The target was a DUF1801 domain-containing protein from Pseudomonadota.

Target sequence: MRSKLLSLRELIYRTAAETDGVGGLEETLKWGEPAYLTTNKSGSTIRLGWKKSAPSQCALYFHCQTNLIETFRTLFPNEFKFEGNRAIVFEEVAPLPMDSLAFCIAAALTYHHNKAVSRKVC

Starting antibody Fv, numbered sequentially along each chain: VH: EVQLVQSGAEVKKPGSSVKVSCKASGGTFSIYVTSWVRQAPGQGLEWMGAIVLILDATNYAQKFQGRVTITADESTSTAYMELSSLRSEDTAVYYCARQEHAKPALEYWGQGTLVTVSS VL: NFMLTQPHSVSESPGKTVTISCTRSSGNIGSLYIQWYQQRPGSAPTTVIYEDSKVPSGVPDRFSGSIDSSSNSASLTISGLKTEDEADYYCQSGFNFISSSIFGGGTKLTVL

Backbone model:
């Protein structure tokens, strides 16, 4: 599981570096799990976590008040396992769909720079 | 098969604006990226920016920020590129191209639109 | 922002092999996908390599692409050169639509 979490973290930083208007990331801990924020506030927060209830799984969490998960279900109906309006879930042994993930991360990191804002109740 | 058909050639005066259209056929317009690339006579390709409707997202090259506006109309499957404050160095062929939202390749190209800026 | 630098021109004889380079000025070339486009006069570009080394359907397998991390560059290699390969060739960097798409300056290939 540590290897997959490190791969996801690396993809977050690579995507930030290669996506216009994102600039620097701040990595902080929220309840012991890393959260990634854009220092210029271009995007919404991404969290990365291990699932305690499903030890073979980890997740990328997106802010529930965005329309991101709904949009990703439309764009990638067969590529991801989604959970509620908050998460993309990964199995430890499954390969990561890196191109589709990079897109999802980039969309989150530019969310506020793009004019699309969704007001959803968590 | 995707086809991209652009509006016809235009002659413009310095200081004016031009708006080039790009009508797409095939595929679901809202989920695909429309990119704009220009080529001045005898020069290389230069990316200007892109739009994808489902994200309500545009991205502009820094060189064109403030002068370029890229829009799209899903009901007509048409993207538009507007370049303002035209100068003689904006004389170029302007291409639209289609890109998958998660892939970097510009897979399909329009025929190009010659814009000539002359006094 | 970064640049992709290509040689202005290359030439080689029919049947031989040519390599066109594309060097990234800052940041790692391996962080991006590199595409190669062929353009003949009066025509729109067409893809000959995508995602560093993949060859589209309908493109001859004598076209190949590679990445060299030590020189921070991509290369387009054309073996068994034919006169119809004479064209301008552009490298292009991209990650997805949200990242800027950067083109190299272009290389004129002459087949003599």

All structures and binding effects described here were predicted by computation, and none was measured in a laboratory.

The first design changed light tyrosine 33 to phenylalanine, and predicted affinity decreased sharply. In the starting template, this CDR-L1 tyrosine lay against target Asp99 and formed a hydrogen bond with it. Phenylalanine kept the ring but lacked the hydroxyl, and the variant could not be placed reliably on the target. The bond to the carboxylate therefore appeared to be an important anchor.

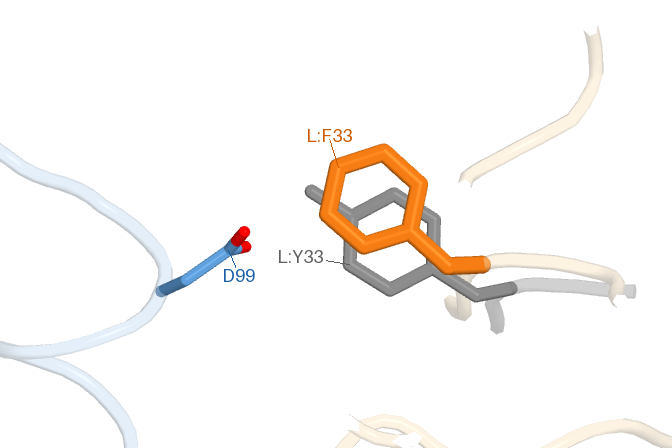
Light tyrosine 33 to phenylalanine beside target Asp99, with the old side chain gray, the new one orange and the target residue blue. Only one of the repeated predictions is pictured each time, with dashes for its possible hydrogen bonds; the text follows the consensus of the predictions, so the two can differ.

Changing light phenylalanine 95 to aspartate in CDR-L3 sent computed binding far down. The ring had rested against target Arg14, Thr15, Glu18 and Ala102, whereas the aspartate variant had no dependable binding mode. The edit removed a broad packing surface and would have put a negative charge near target Glu18, and either could have contributed.

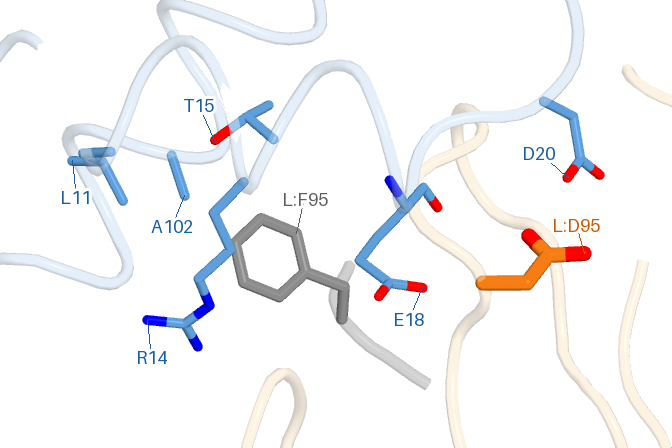
Light phenylalanine 95 to aspartate, overlaid on the template's pose near target Arg14, Thr15, Glu18 and Ala102.

In the same loop, light serine 99 to alanine was predicted to be very harmful. The serine had only grazed target Glu18, Thr19 and Asp20, yet no convincing complex emerged without its hydroxyl. Such faint contacts did not explain the loss, although a role in shaping the loop was possible.

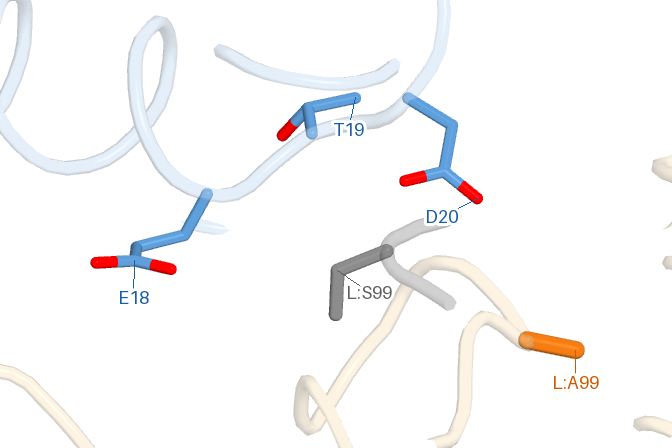
Light serine 99 to alanine, overlaid on the template's pose near target Glu18, Thr19 and Asp20.

With heavy valine 52 to leucine in CDR-H2, predicted affinity increased greatly. Valine had made no lasting contact, but leucine, longer by one carbon, reached target Phe103 and probably helped bury its hydrophobic ring.

The antibody also shifted. Heavy Asp56 gained a salt bridge to target Lys115, while heavy His101 and light Asn96 formed hydrogen bonds to the backbones of target Leu75 and Asp99, respectively. Light Ser31 lost its backbone bond to target Arg14 and light Leu32 left target Glu18, but light Glu51 moved clear of the like charge on target Asp99. The gain may thus have reflected the whole rearrangement. This design became the template.

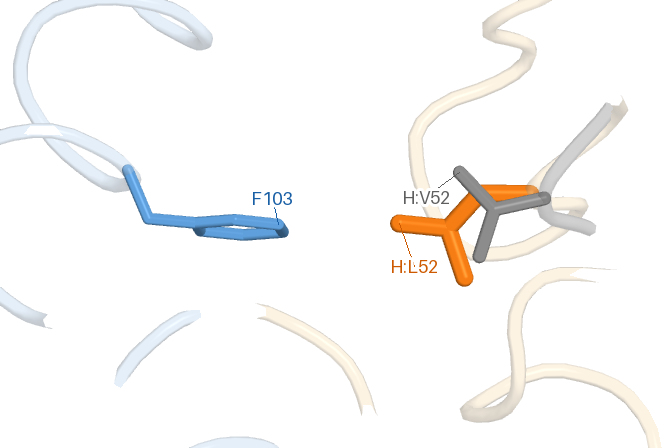
Heavy valine 52 to leucine, shown with target Phe103.

The next design combined heavy leucine 55 to histidine, light tyrosine 33 to lysine and light asparagine 96 to tyrosine. Computed binding went down. Heavy Leu55 had covered target Thr71, Phe103 and Ala107, whereas the more polar histidine lay against Leu68 and Tyr111. Despite its complementary charge, light Lys33 scarcely met target Asp99 and did not replace the tyrosine's hydrogen bond. Light Tyr96 bonded to Asp99 and packed against that residue and target Ala102 and Phe103, apparently too little to offset the losses. The individual effects could not be separated, and the template was retained.

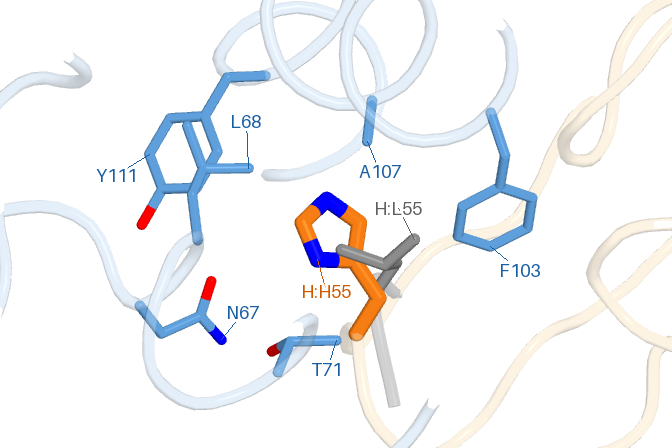
Heavy leucine 55 to histidine among target Leu68, Thr71, Phe103, Ala107 and Tyr111.

Together, heavy alanine 102 to serine, light valine 55 to arginine and light isoleucine 98 to phenylalanine were predicted to be helpful. Heavy Ser102 in CDR-H3 touched target Phe76 and Phe103 as alanine had, and light position 55 in CDR-L2 remained out of contact. Light Ile98 had no stable partner in the template, but phenylalanine spread across target Thr19, Phe103, Ala106 and Ala107, with a hydrogen bond between its backbone and that of target Asp20.

Covering this mostly nonpolar patch was a plausible source of the gain, though the edit was not tested alone. Heavy Leu55 lost contact with target Ala107, and the bonds from heavy His101 and light Asn96 to the target backbone disappeared. All three edits were carried forward.

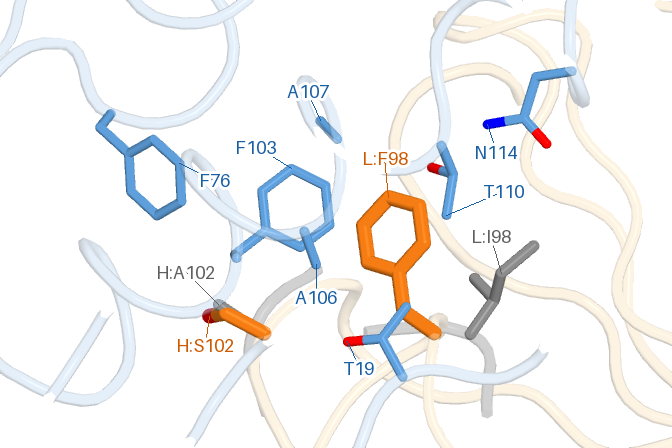
Light isoleucine 98 to phenylalanine and heavy alanine 102 to serine, with target Thr19, Phe76, Phe103, Ala106 and Ala107.

Light phenylalanine 98 to leucine, made alone, decreased predicted affinity. Leucine preserved the backbone bond to target Asp20 but, of the ring's packing partners, kept only Ala106. Contacts regained elsewhere, including light Phe97 against target Phe103, did not make up the difference. The comparison suggested that this patch needed the reach and flat face of the ring as well as hydrophobicity.

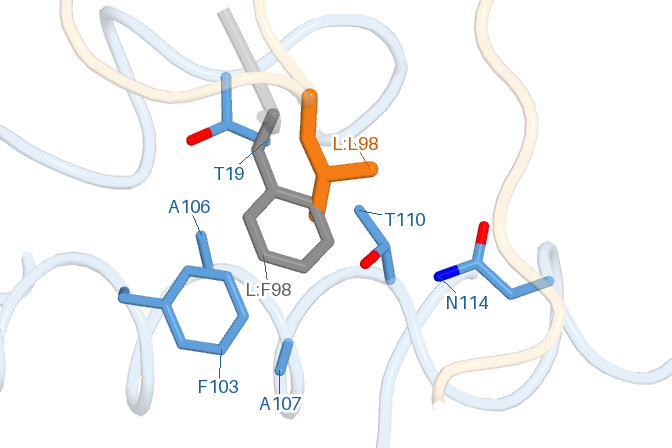
Light phenylalanine 98 to leucine beside target Thr19, Phe103, Ala106 and Ala107.

In CDR-H1, heavy isoleucine 31 to valine was predicted to be harmless, with no clear gain. Both branched side chains rested on target Leu75, so the extra carbon of isoleucine seemed dispensable. The template kept isoleucine.

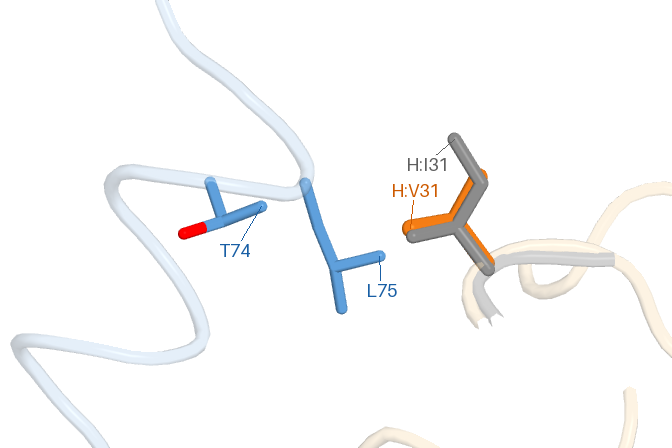
Heavy isoleucine 31 to valine next to target Thr74 and Leu75.

Pairing light phenylalanine 95 to asparagine with light asparagine 96 to valine left computed binding about level. In this template light Phe95 only brushed target Glu18, and asparagine formed a hydrogen bond to that residue's backbone. Light Val96 turned glancing contacts into packing against target Asp99, Ala102 and Phe103. However, light Phe98 lost its hold on target Phe103, Ala106 and Ala107, so gains and losses may have cancelled. A ring at light position 95 was evidently not essential in this setting, but neither edit was adopted.

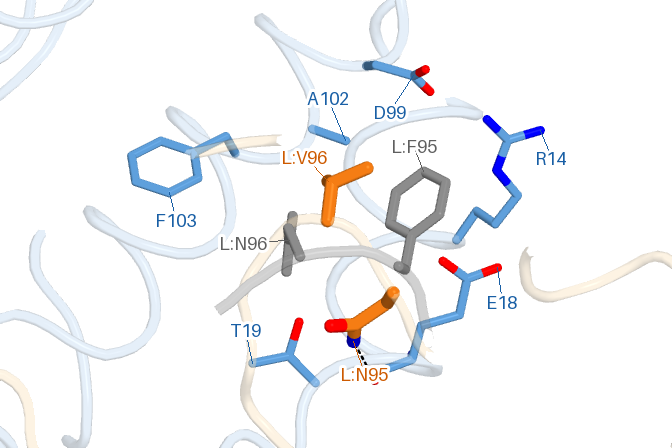
Light asparagine 96 to valine and light phenylalanine 95 to asparagine, with target Glu18, Asp99, Ala102 and Phe103.

When heavy leucine 106 to phenylalanine accompanied light phenylalanine 95 to serine and light phenylalanine 98 to histidine, predicted affinity decreased steeply. No trustworthy pose was obtained, leaving only the old contacts to interpret. Heavy Leu106 had not engaged the target and light Phe95 had hardly done so, whereas light Phe98 had packed extensively. A polar histidine on that patch was a reasonable suspect, although the other edits could have disturbed the loops.

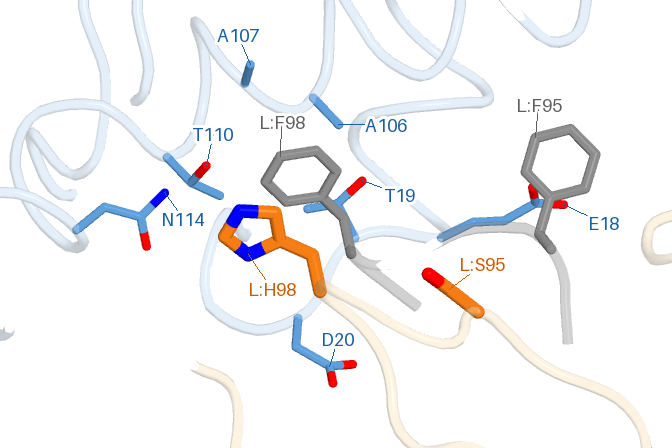
Light phenylalanine 98 to histidine and light phenylalanine 95 to serine, overlaid on the template's pose near target Glu18, Thr19, Ala106 and Ala107.

Another design carried heavy leucine 55 to isoleucine, heavy asparagine 59 to aspartate and light tyrosine 33 to tryptophan, and it was predicted to be harmful. Each edit offered a possible cause. Heavy Ile55, branching closer to the backbone, lost leucine's contact with target Phe103. Heavy Asp59 put a negative charge beside target Asp20, where a neutral amide had been. Light Trp33 gave up both the hydrogen bond and the close fit to target Asp99.

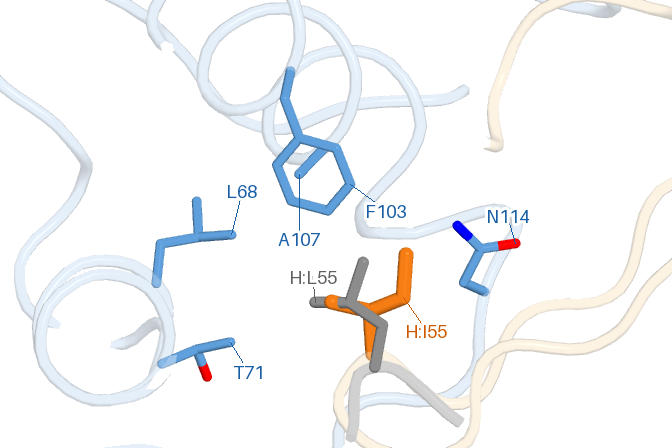
Heavy leucine 55 to isoleucine, shown with target Thr71, Phe103 and Asn114.

After heavy threonine 28 to isoleucine, predicted affinity was essentially unchanged. Neither side chain at this CDR-H1 position made sustained contact with the target, so the added hydrophobic surface presumably had nothing to cover. The edit was not kept.

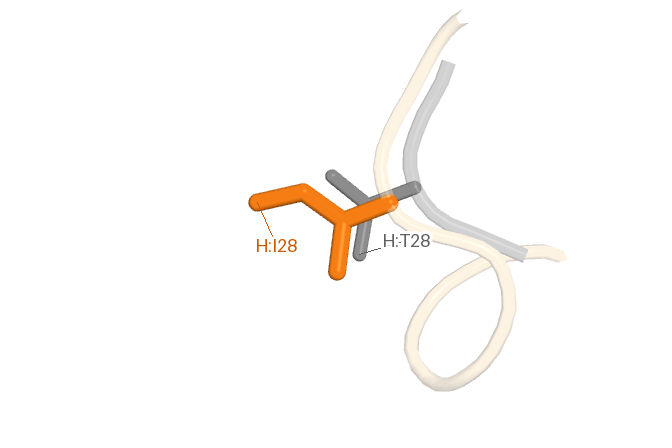
Heavy threonine 28 to isoleucine, with no target residue near enough to draw.

Light asparagine 96 to aspartate, combined with light phenylalanine 98 to leucine, brought computed binding down. The asparagine had skimmed target Ala102 and Phe103, while aspartate sat close to target Asp99, where repulsion was likely. Light Leu98 held none of the ring's contacts. Because that leucine had already been unfavorable alone, any added cost of the charge remained uncertain.

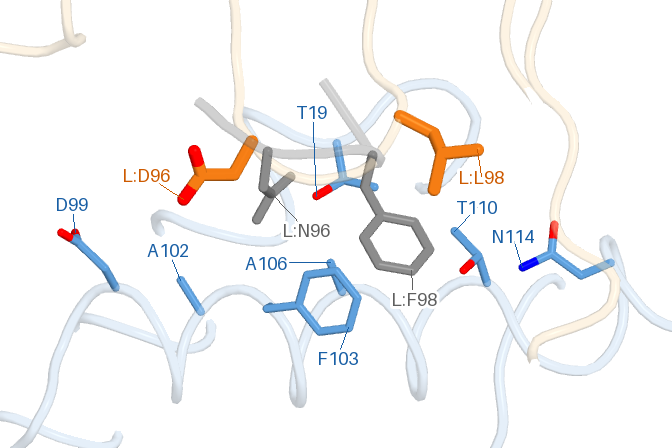
Light phenylalanine 98 to leucine and light asparagine 96 to aspartate, with target Thr19, Asp99, Phe103 and Ala106.

Heavy aspartate 56 to glycine was then joined with light phenylalanine 98 to tryptophan and light serine 99 to tyrosine. Predicted affinity decreased. Heavy position 56 stayed marginal to the interface, and light Trp98 retained only target Phe103. Light Tyr99 reached further than serine, lying against target Thr19 and bonding to Thr110. The antibody shifted, however, and light Ser100 lost its hydrogen bonds to target Asp20. Two enlarged neighbors may have been more than the loop could fit in its former position.

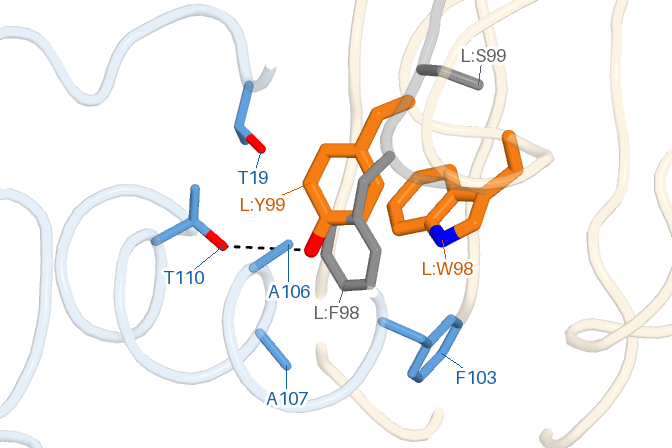
Light phenylalanine 98 to tryptophan and light serine 99 to tyrosine near target Thr19, Phe103 and Thr110, with the template overlaid on the new pose.

With heavy alanine 105 to tryptophan and light leucine 32 to arginine, computed binding went up. Light Leu32 had lacked a steady partner, whereas the long, positively charged arginine formed a salt bridge with target Glu18. Nearby, light Ser31 regained its backbone bond to target Arg14 and light Phe95 settled against target Arg14 and Thr15, although heavy Ser102 left target Phe76 and Phe103. The salt bridge offered the most direct explanation. Heavy position 105 made no stable target contact before or after, but an indirect effect through CDR-H3 could not be excluded. Both edits entered the template.

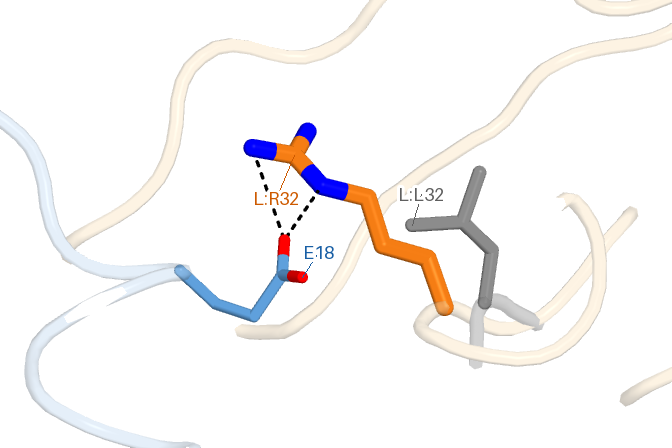
Light leucine 32 to arginine beside target Glu18.

The combination of heavy alanine 57 to threonine, heavy glutamine 99 to arginine and light asparagine 96 to leucine was predicted to be harmful. Heavy Thr57 lost alanine's packing against target Asn114, heavy position 99 stayed out of contact, and light Leu96 laid a nonpolar side chain against charged target Asp99. The pose moved, giving heavy Leu55 new contacts but separating heavy Leu52 from target Phe103. It also broke the hydrogen bond from heavy Asn59 to target Asp20 and a salt bridge from heavy Lys103 to target Asp99. These losses probably outweighed the gains, though no single edit could be blamed.

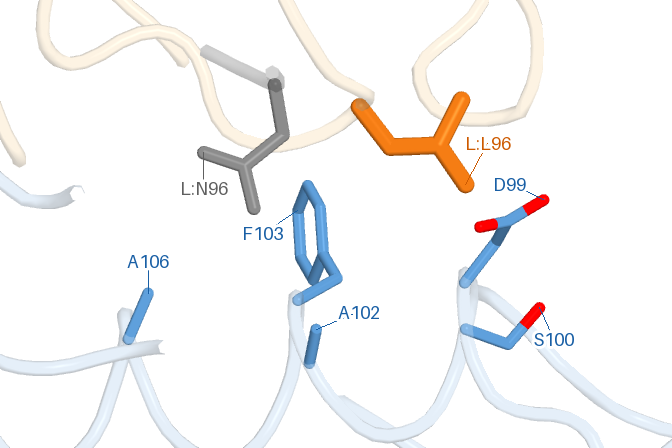
Light asparagine 96 to leucine among target Asp99, Ala102, Phe103 and Ala106.

The best design overall was therefore the template carrying heavy Leu52, Ser102 and Trp105 with light Arg32, Arg55 and Phe98. Its interface was modelled with confidence, and its predicted affinity was far above that of the start.

Final sequences: VH: EVQLVQSGAEVKKPGSSVKVSCKASGGTFSIYVTSWVRQAPGQGLEWMGAILLILDATNYAQKFQGRVTITADESTSTAYMELSSLRSEDTAVYYCARQEHSKPWLEYWGQGTLVTVSS VL: NFMLTQPHSVSESPGKTVTISCTRSSGNIGSRYIQWYQQRPGSAPTTVIYEDSKRPSGVPDRFSGSIDSSSNSASLTISGLKTEDEADYYCQSGFNFFSSSIFGGGTKLTVL

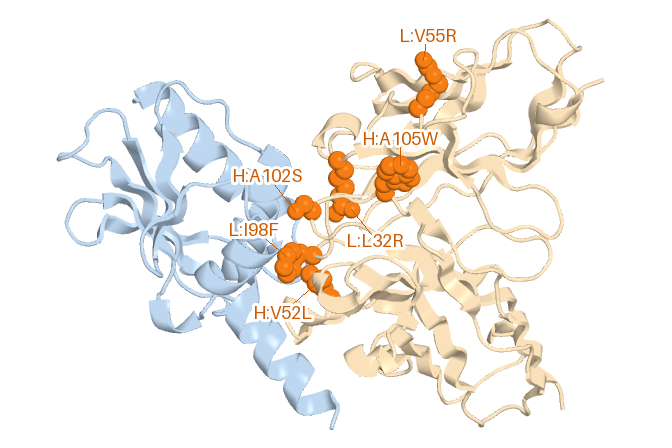
The final complex, with the target pale blue, the antibody pale orange and side chains that differ from the start as orange spheres.

The predictions favored a binder that covered the target's nonpolar helical surface with closely fitting side chains. Leucines at heavy positions 52 and 55 met target Phe103, while heavy Ile31, Ile54 and His101 gathered around target Leu75. Phenylalanine at light position 98 spanned target Thr19, Phe103, Ala106, Ala107 and Thr110.

Around this core, they favored hydrogen bond donors and positive charges facing the target's acids. Light Tyr33 and heavy Lys103 served target Asp99, light Arg32 and Ser31 served target Glu18, and heavy Asn59 and light Ser100 served target Asp20. Light Ser99, which bonded to the backbone of target Glu18 in the final model, was also worth keeping.

The predictions argued most clearly against removing the hydroxyl at light position 33 or 99, placing aspartate at light position 95, or replacing light Phe98 with leucine. Less directly, the combined edits warned against new negative charges near target Asp20 or Asp99, histidine or tryptophan at light position 98, and replacement of heavy Leu55.